# Engineering an antibody Fv against a HemS/ChuX protein

The target is an archaeal haemin-degrading HemS/ChuX domain-containing protein.

Target sequence: MLFDLLSDIVKIDDVLLIIKNNVAVSETRSNSLSIRQKEKWITIGDNDGPSHMHINSELITHAEFVEEQKPDLISFSIRFYDQNQERVIGAFFTKMYDLNNHLVVGRKKIYDDLNQKYGSKIKF

Starting Fv, numbered sequentially along each chain: VH: QITLKESGPTLVKPTQTLTLTCTFSGFSLSTSGVGVSWIRQPPGKALEWLALINQNDKKFNNPSLKSRLTVTKDTSKNQVVLTMTNMDPVDTATYYCARVVYGNALDYWGQGTLVTVSS VL: DIQMTQSPSSLSTSVGDRVTITCRASQGIYRQLAWYQQKPGKAPKLLIYETTKLQSGVASRFSGSGSGTDFTFTISSLQPEDVATYFCQQGYGQTLTFGQGTKLEIK

Backbone model:
């Protein structure tokens, strides 16, 4: 279930995969990234490519679809959490609006279809 | 009736800064879901998008030119201004302003102004 | 950056013929595609927006279709006044990009 959800996300262009801690934030755009799993490790991106990440699938306990109201627009994300309820990975959909803040309906449908497929709150 | 018109110098020297003004009527950038964009076309060549400003004063520039471009608006005068620094003979083109609507389509265009960059 | 590949670059055909011009986007752009006509010495004119929607005042012989990354513009029966250059334009993302254009002539 975790690998299937991450695989579906990585296939969508213009999603920012965000990993942050107290010191740094790393943002990786989903475009042209591969995904694979060997045992507990999920790898996004090629090891010899410009960037990649290794995700310990055993430490992600749940995820949720989040629509957050911002001043001019709604932010659409899928957020992944550990057992301590800490967000460990965020998948943030960019380009959901045209340059005059009109929603790109077809892109919203992709977010909504994923939400329907997996449910708004997911336990792993 | 929606109209747009470009105004400014038609001849500039290399390295100079170009300033063009788009004056429009029949719509406003204060209350509608529209924007104004600048596009150029070198003689006999394809259209190239330059910049856009929307009603919320958000600005978007062509990445290949972004350090050279500034776009501003004066909503009370129904004007949008393009500034382009460090002009070069390759920047010789007809410059258009156009209204931006749903799907980032450009539904109304000015007549264009030819800007020649030569020493 | 989203590149638009337009083909053919030029086309010569007869009055009454069906004309087809294609555009391919380097990634999915949903329905965010427009088509323009430009006659010599004139500004471009919007014909079609959001892939299939005809702009007000545009003749019904013009149409658009497409899905995913592949889009088609059609003139069902070419008229003498349709001699022009035609451009596609993507409106997805935070940039606008145009195809290189198709110069349409009559034999």
């Amino acid at each position: 279930m975790l690998f299937d959800l991450l695989s579906d996300i990585v296939k969508i262009d213009d999603v920012l995969l965000i990993i942050k801690n107290n010191v740094a934030v790393s943002e990786t755009r989903s475009n042209s990234l591969s995904i694979r799993q060997k045992e507990k490790w999920i790898t996004i991106g090629d090891n010899d490519g410009p960037s990649h990440m290794h995700i310990n699938s055993e430490l992600i306990t749940h995820a949720e679809f989040v629509e957050e109201q911002k001043p001019d627009l709604i932010s659409f994300s899928i957020r992944f959490y550990d057992q301590n309820q800490e967000r460990v990975i965020g998948a943030f959909f960019t380009k959901m609006y045209d340059l005059n803040n009109h929603l790109v309906v077809g892109r919203k449908k992709i977010y909504d279809d994923l939400n329907q497929k997996y449910g708004s709150k997911i336990k792993f | 009736q929606i109209t747009l018109k470009e105004s400014g110098p038609t001849l500039v020297k290399p390295t100079q800064t170009l300033t063009l003004t788009c004056t429009f009527s029949g719509f406003s950038l204060s209350t509608s879901g529209v924007g104004v964009s600048w596009i150029r076309q070198p003689p006999g060549k394809a259209l190239e998008w330059l910049a856009l400003i929307n009603q919320n004063d958000k600005k978007f520039n062509n990445p290949s030119l972004k350090s050279r471009l500034t776009v501003t608006k004066d909503t009370s005068k129904n004007q949008v201004v393009l500034t382009m620094t460090n002009m070069d003979p390759v920047d010789t083109a007809t410059y258009y302003c156009a209204r931006v609507v749903y799907g980032n389509a450009l539904d109304y265009w000015g007549q264009g102004t030819l800007v020649t960059v030569s020493s | 950056d989203i590149q638009m590949t337009q083909s053919p670059s030029s086309l010569s055909t007869s009055v009454g013929d069906r004309v087809t011009i294609t555009c391919r986007a380097s990634q999915g752009i949903y329905r965010q595609l427009a088509w323009y006509q430009q006659k010599p010495g004139k500004a471009p004119k919007l014909l079609i927006y959001e892939t299939t929607k005809l702009q007000s005042g545009v003749a019904s012989r013009f149409s658009g279709s497409g899905s995913g990354t592949d889009f088609t513009f059609t003139i069902s029966s070419l008229q003498p006044e349709d001699v022009a250059t035609y451009f596609c334009q993507q409106g997805y993302g935070q940039t606008l990009t145009f195809g290189q254009g198709t110069k349409l002539e009559i034999k």

All structures and binding effects here are computed rather than measured, and may be mistaken.

## Step 1

Two replacements come together: F to Q at heavy-chain position 60 and Y to R at light-chain position 30. F60 rests against target L99, while Y30 lies across target V104, G106, R107 and I110 and hydrogen-bonds to R107.

For binding to the target, the pair is predicted to be strongly detrimental, so the starting design remains the incumbent, the best so far. The variant has no reliable placement on the target. Losing either ring could be responsible, as could putting a positive charge beside target R107.

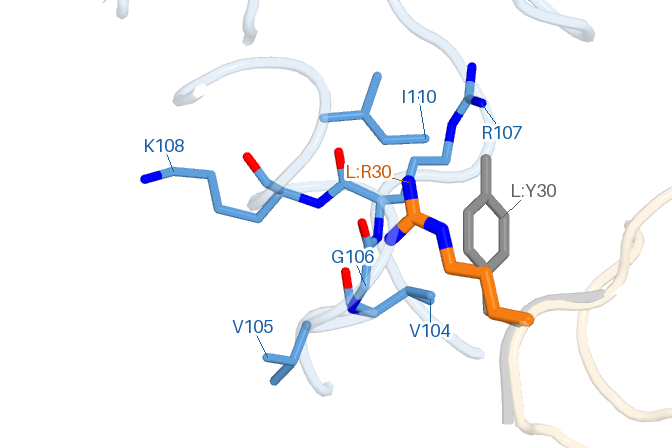
Y to R at light-chain position 30, overlaid on the earlier pose, with the old side chain gray, the new one orange and target residues, including V104, R107 and I110, blue. The close-ups each come from a single predicted structure, whose polar contacts are dashed; the text counts only contacts that most of the models share.

## Step 2

The replacement is Y to W at light-chain position 30, changing only the tyrosine that meets target R107 and its neighbours.

Predicted affinity turns out much lower, and the bound arrangement is uncertain. Tryptophan is aromatic too, but its larger ring system may not fit, and it lacks tyrosine's hydroxyl.

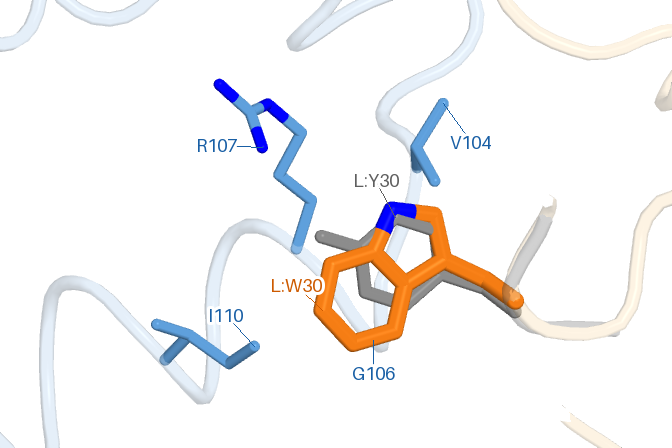
Y to W at light-chain position 30, overlaid on the earlier pose beside target V104, G106, R107 and I110.

## Step 3

The heavy chain receives F to D at position 60 and Y to R at position 102. The original rings contact target L99 and H102, respectively.

The computed effect on binding, judged against the incumbent, is a large reduction. No dependable complex emerges. Charged groups are probably poor substitutes for these packing surfaces, although the two effects cannot be separated.

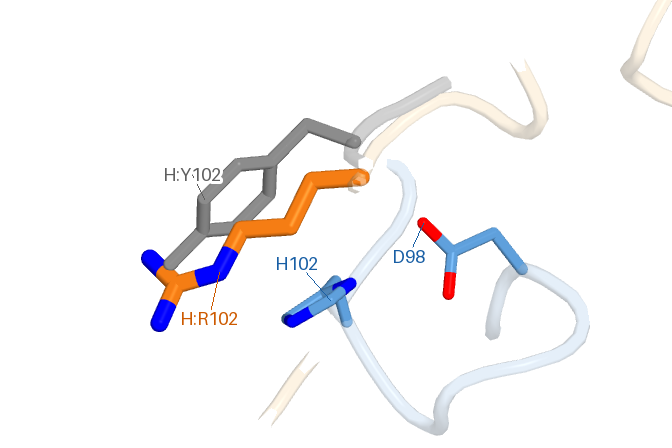
Y to R at heavy-chain position 102, overlaid on the earlier pose near target D98 and H102.

## Step 4

Next comes G to E at heavy-chain position 35, where the glycine backbone hydrogen-bonds to target N100.

In this variant, the modelled interaction is greatly weakened, and its geometry is unresolved. A long, charged side chain may be hard to accommodate so close to the target loop.

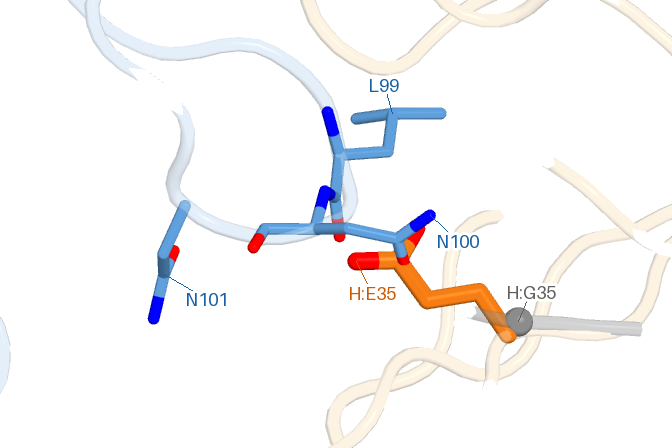
G to E at heavy-chain position 35, overlaid on the earlier pose beside target L99, N100 and N101.

## Step 5

Y to F at light-chain position 30 removes just the hydroxyl from the residue that packs against and hydrogen-bonds to target R107.

The replacement is predicted to be highly detrimental to binding, and gives no trustworthy structure. Since the ring remains, the hydroxyl appears important, probably through its bond to target R107.

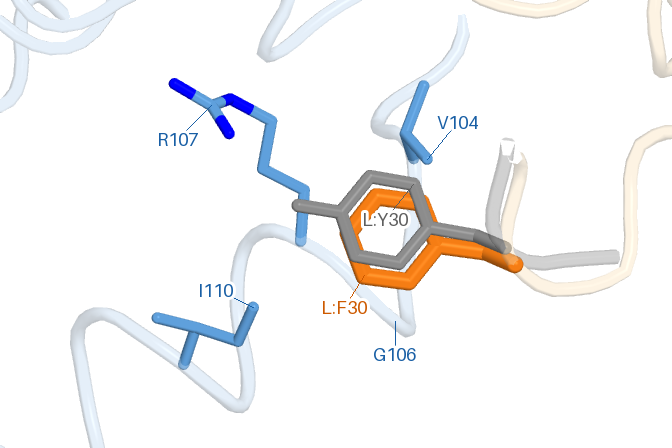
Y to F at light-chain position 30, with target V104, G106, R107 and I110.

## Step 6

This step makes Q to Y at light-chain position 94, in CDR-L3, where glutamine leans on target L99.

Predicted affinity turns out higher, and the variant becomes the incumbent. The tyrosine packs against target K95 instead, plausibly because a flat ring suits lysine's hydrocarbon stem. Elsewhere, heavy-chain N104 gains packing with target D98, and light-chain Y30 loses it with target V104.

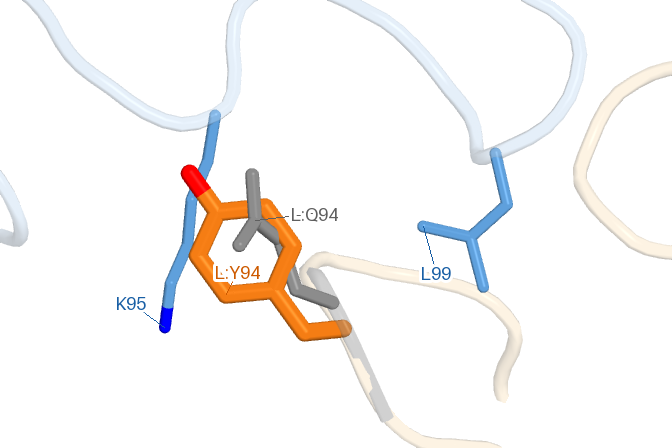
Q to Y at light-chain position 94, with target K95 and L99.

## Step 7

The replacement is V to E at heavy-chain position 100, whose backbone hydrogen-bonds to target N100.

Against the incumbent, the expected effect on binding is a large reduction, with no well-defined complex. Glutamate could offer the same backbone bond, so that contact does not explain the loss. Burying a charge or disturbing CDR-H3 might.

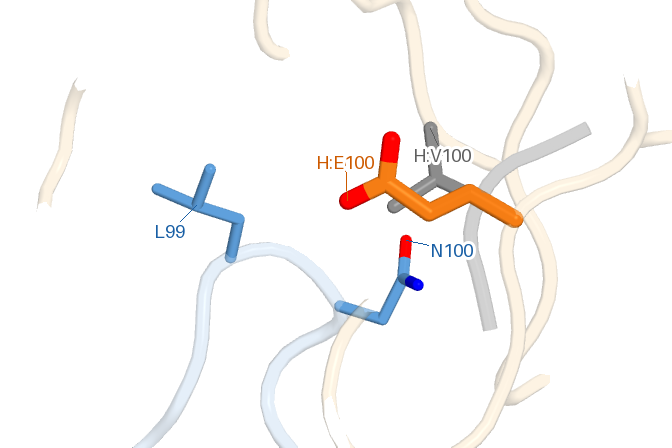
V to E at heavy-chain position 100, with target L99 and N100.

## Step 8

Y to E at light-chain position 92 exchanges a tyrosine that packs against target D14, K95 and R107 and hydrogen-bonds to D14 and R107.

The modelled interaction is much weaker, and the new contacts cannot be assigned. Despite the basic residues nearby, glutamate probably sacrifices too much packing and may repel target D14.

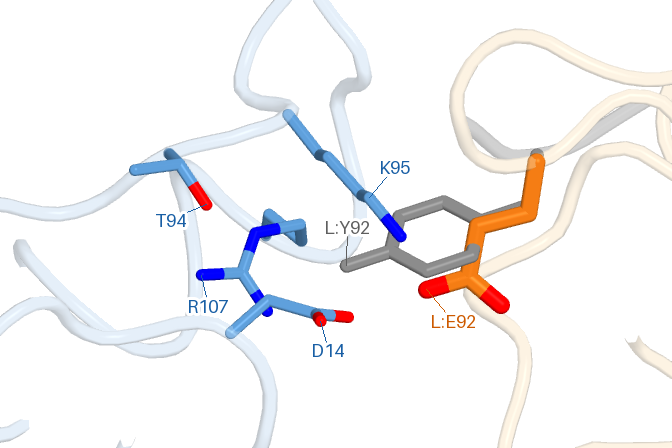
Y to E at light-chain position 92, overlaid on the earlier pose near target D14, K95 and R107.

## Step 9

N to A at heavy-chain position 104 accompanies Y to T at light-chain position 94. The asparagine contacts target D98 and L99, hydrogen-bonding to the latter's backbone, and the tyrosine rests on target K95.

For predicted binding, the pair is roughly neutral, and the incumbent stays. Alanine only grazes target D98, as threonine does target L99. Hydrogen bonds from heavy-chain G103 to target D98 and light-chain Y92 to target R107 disappear. Gains may compensate: target N100 acquires a backbone bond from heavy-chain G33 and packing from heavy-chain V100, while light-chain Y30 regains target V104.

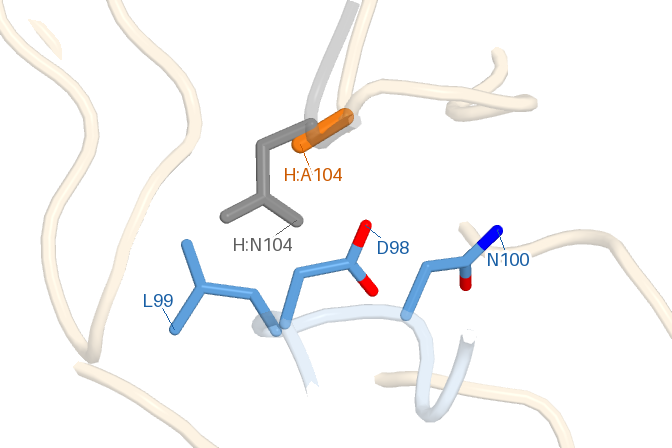
N to A at heavy-chain position 104, with target D98, L99 and N100.

## Step 10

F to Y at heavy-chain position 60 adds a hydroxyl to the ring touching target L99.

Computed affinity turns out essentially unchanged, so phenylalanine is kept. Tyrosine makes the same contact, suggesting that the ring is what counts against leucine.

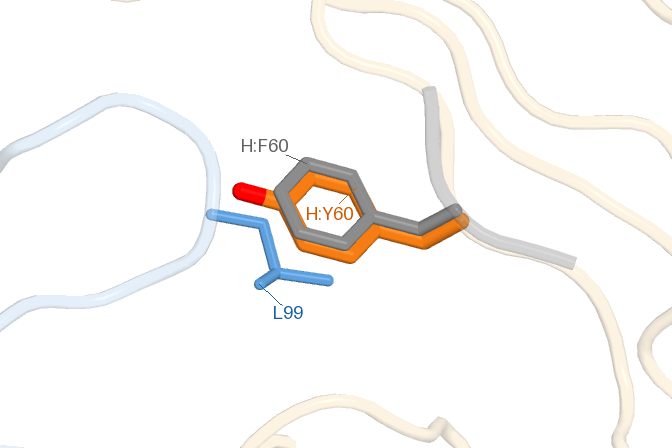
F to Y at heavy-chain position 60, with target L99.

## Step 11

Next is N to H at heavy-chain position 54, where asparagine hydrogen-bonds to the backbone of target L99.

The predicted effect on binding is a steep reduction from the incumbent, leaving the Fv without a convincing placement. Histidine may be too bulky this near the target backbone.

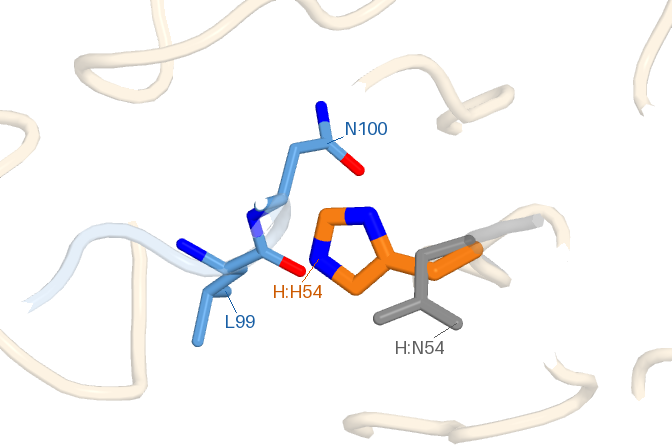
N to H at heavy-chain position 54, overlaid on the earlier pose beside target L99 and N100.

## Step 12

The heavy chain takes G to T at position 35 and V to Q at position 101. In the incumbent, the glycine only brushes target N100, and the valine lightly touches target D98, N100 and H102.

In this variant, the modelled interaction is greatly strengthened, and both replacements carry forward. Each new residue hydrogen-bonds to target N100, and threonine also packs against target L99. Neutral polar groups suit an asparagine amide, which both donates and accepts hydrogen bonds, though neither replacement can be credited alone.

These gains apparently outweigh lost bonds from heavy-chain G33 and N54 to target H102 and L99, respectively, and the approach of light-chain E50 to the similarly charged target D98.

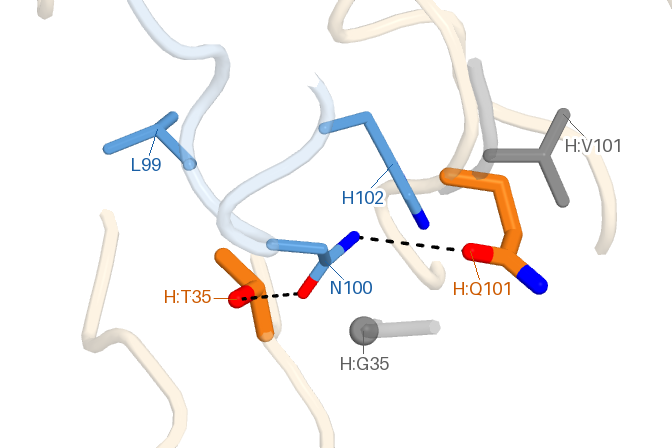
G to T at heavy-chain position 35 and V to Q at heavy-chain position 101, with target L99, N100 and H102.

## Step 13

N to S at heavy-chain position 54 is paired with R to N at light-chain position 31. The old asparagine now only skims target L99, and the arginine has no persistent target contact.

For binding, the pair is predicted to be beneficial, giving a new incumbent. Serine likewise skims target L99 and light-chain N31 finds no lasting partner, so their contacts do not explain the gain. Light-chain Y30 does recover packing with target V104, which suggests an indirect effect.

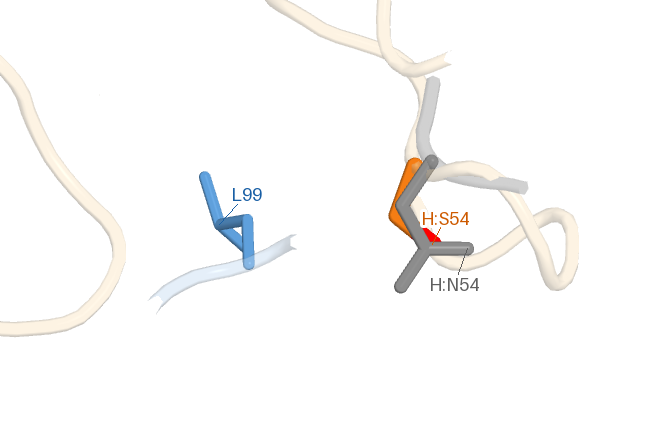
N to S at heavy-chain position 54, with target L99.

## Step 14

Q to S at heavy-chain position 55 accompanies Y to F at light-chain position 92. The glutamine has marginal contact with target L99, N100 and N101. The tyrosine packs against target D14, K95 and R107 and hydrogen-bonds to D14.

Predicted affinity turns out about the same, and neither replacement is kept. Serine remains peripheral, while phenylalanine loses target D14 but retains K95 and R107. Here the ring seems to matter more than the hydroxyl.

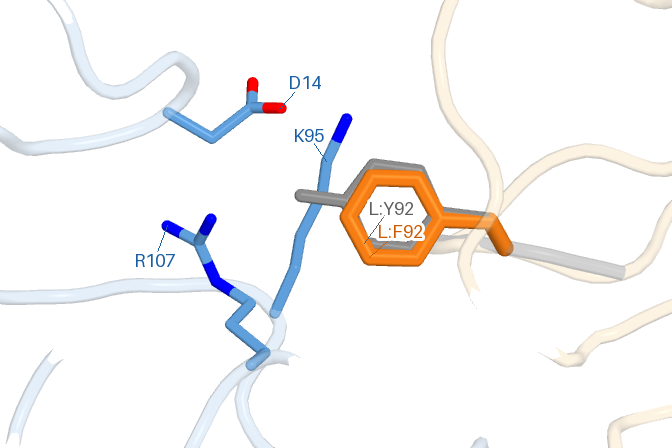
Y to F at light-chain position 92, with target D14, K95 and R107.

## The resulting design

The best design comes from step 13 and is predicted to bind far better than the start. It carries heavy-chain T35, S54 and Q101 with light-chain N31 and Y94.

Final sequence: VH: QITLKESGPTLVKPTQTLTLTCTFSGFSLSTSGVTVSWIRQPPGKALEWLALISQNDKKFNNPSLKSRLTVTKDTSKNQVVLTMTNMDPVDTATYYCARVQYGNALDYWGQGTLVTVSS VL: DIQMTQSPSSLSTSVGDRVTITCRASQGIYNQLAWYQQKPGKAPKLLIYETTKLQSGVASRFSGSGSGTDFTFTISSLQPEDVATYFCQQGYGYTLTFGQGTKLEIK

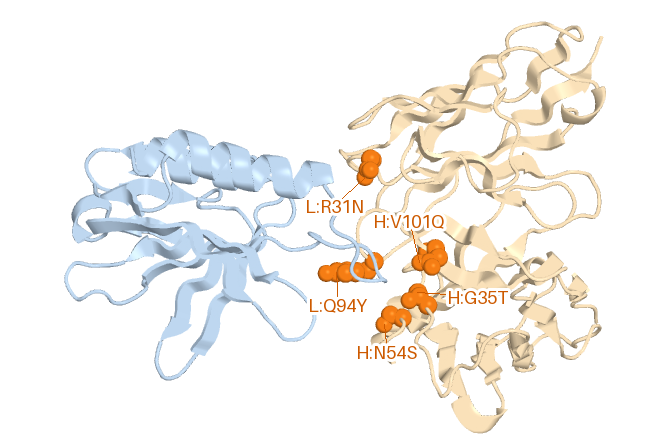
The whole final complex, with the target pale blue, the Fv pale orange and side chains that differ from the start as orange spheres.

Along the target loop from D98 to H102, the predictions favor neutral hydrogen-bonding partners for N100, supplied jointly by heavy-chain T35 and Q101. They favor nonpolar cover for target L99, from heavy-chain L52 and an F or Y at position 60, and retain heavy-chain Y102 against target H102. The backbones of heavy-chain V100 and G103 also hold this loop.

Around target K95 and R107, they favor light-chain aromatics: specifically tyrosine at position 30, tyrosine or phenylalanine at 92, and, less strictly, tyrosine at 94.

They disfavor glutamate at heavy-chain positions 35 and 100 or light-chain position 92, and histidine in place of a small polar residue at heavy-chain position 54. Trading the rings at heavy-chain positions 60 and 102 for nonaromatic polar or charged groups also looks unfavorable, though that evidence comes only from paired replacements.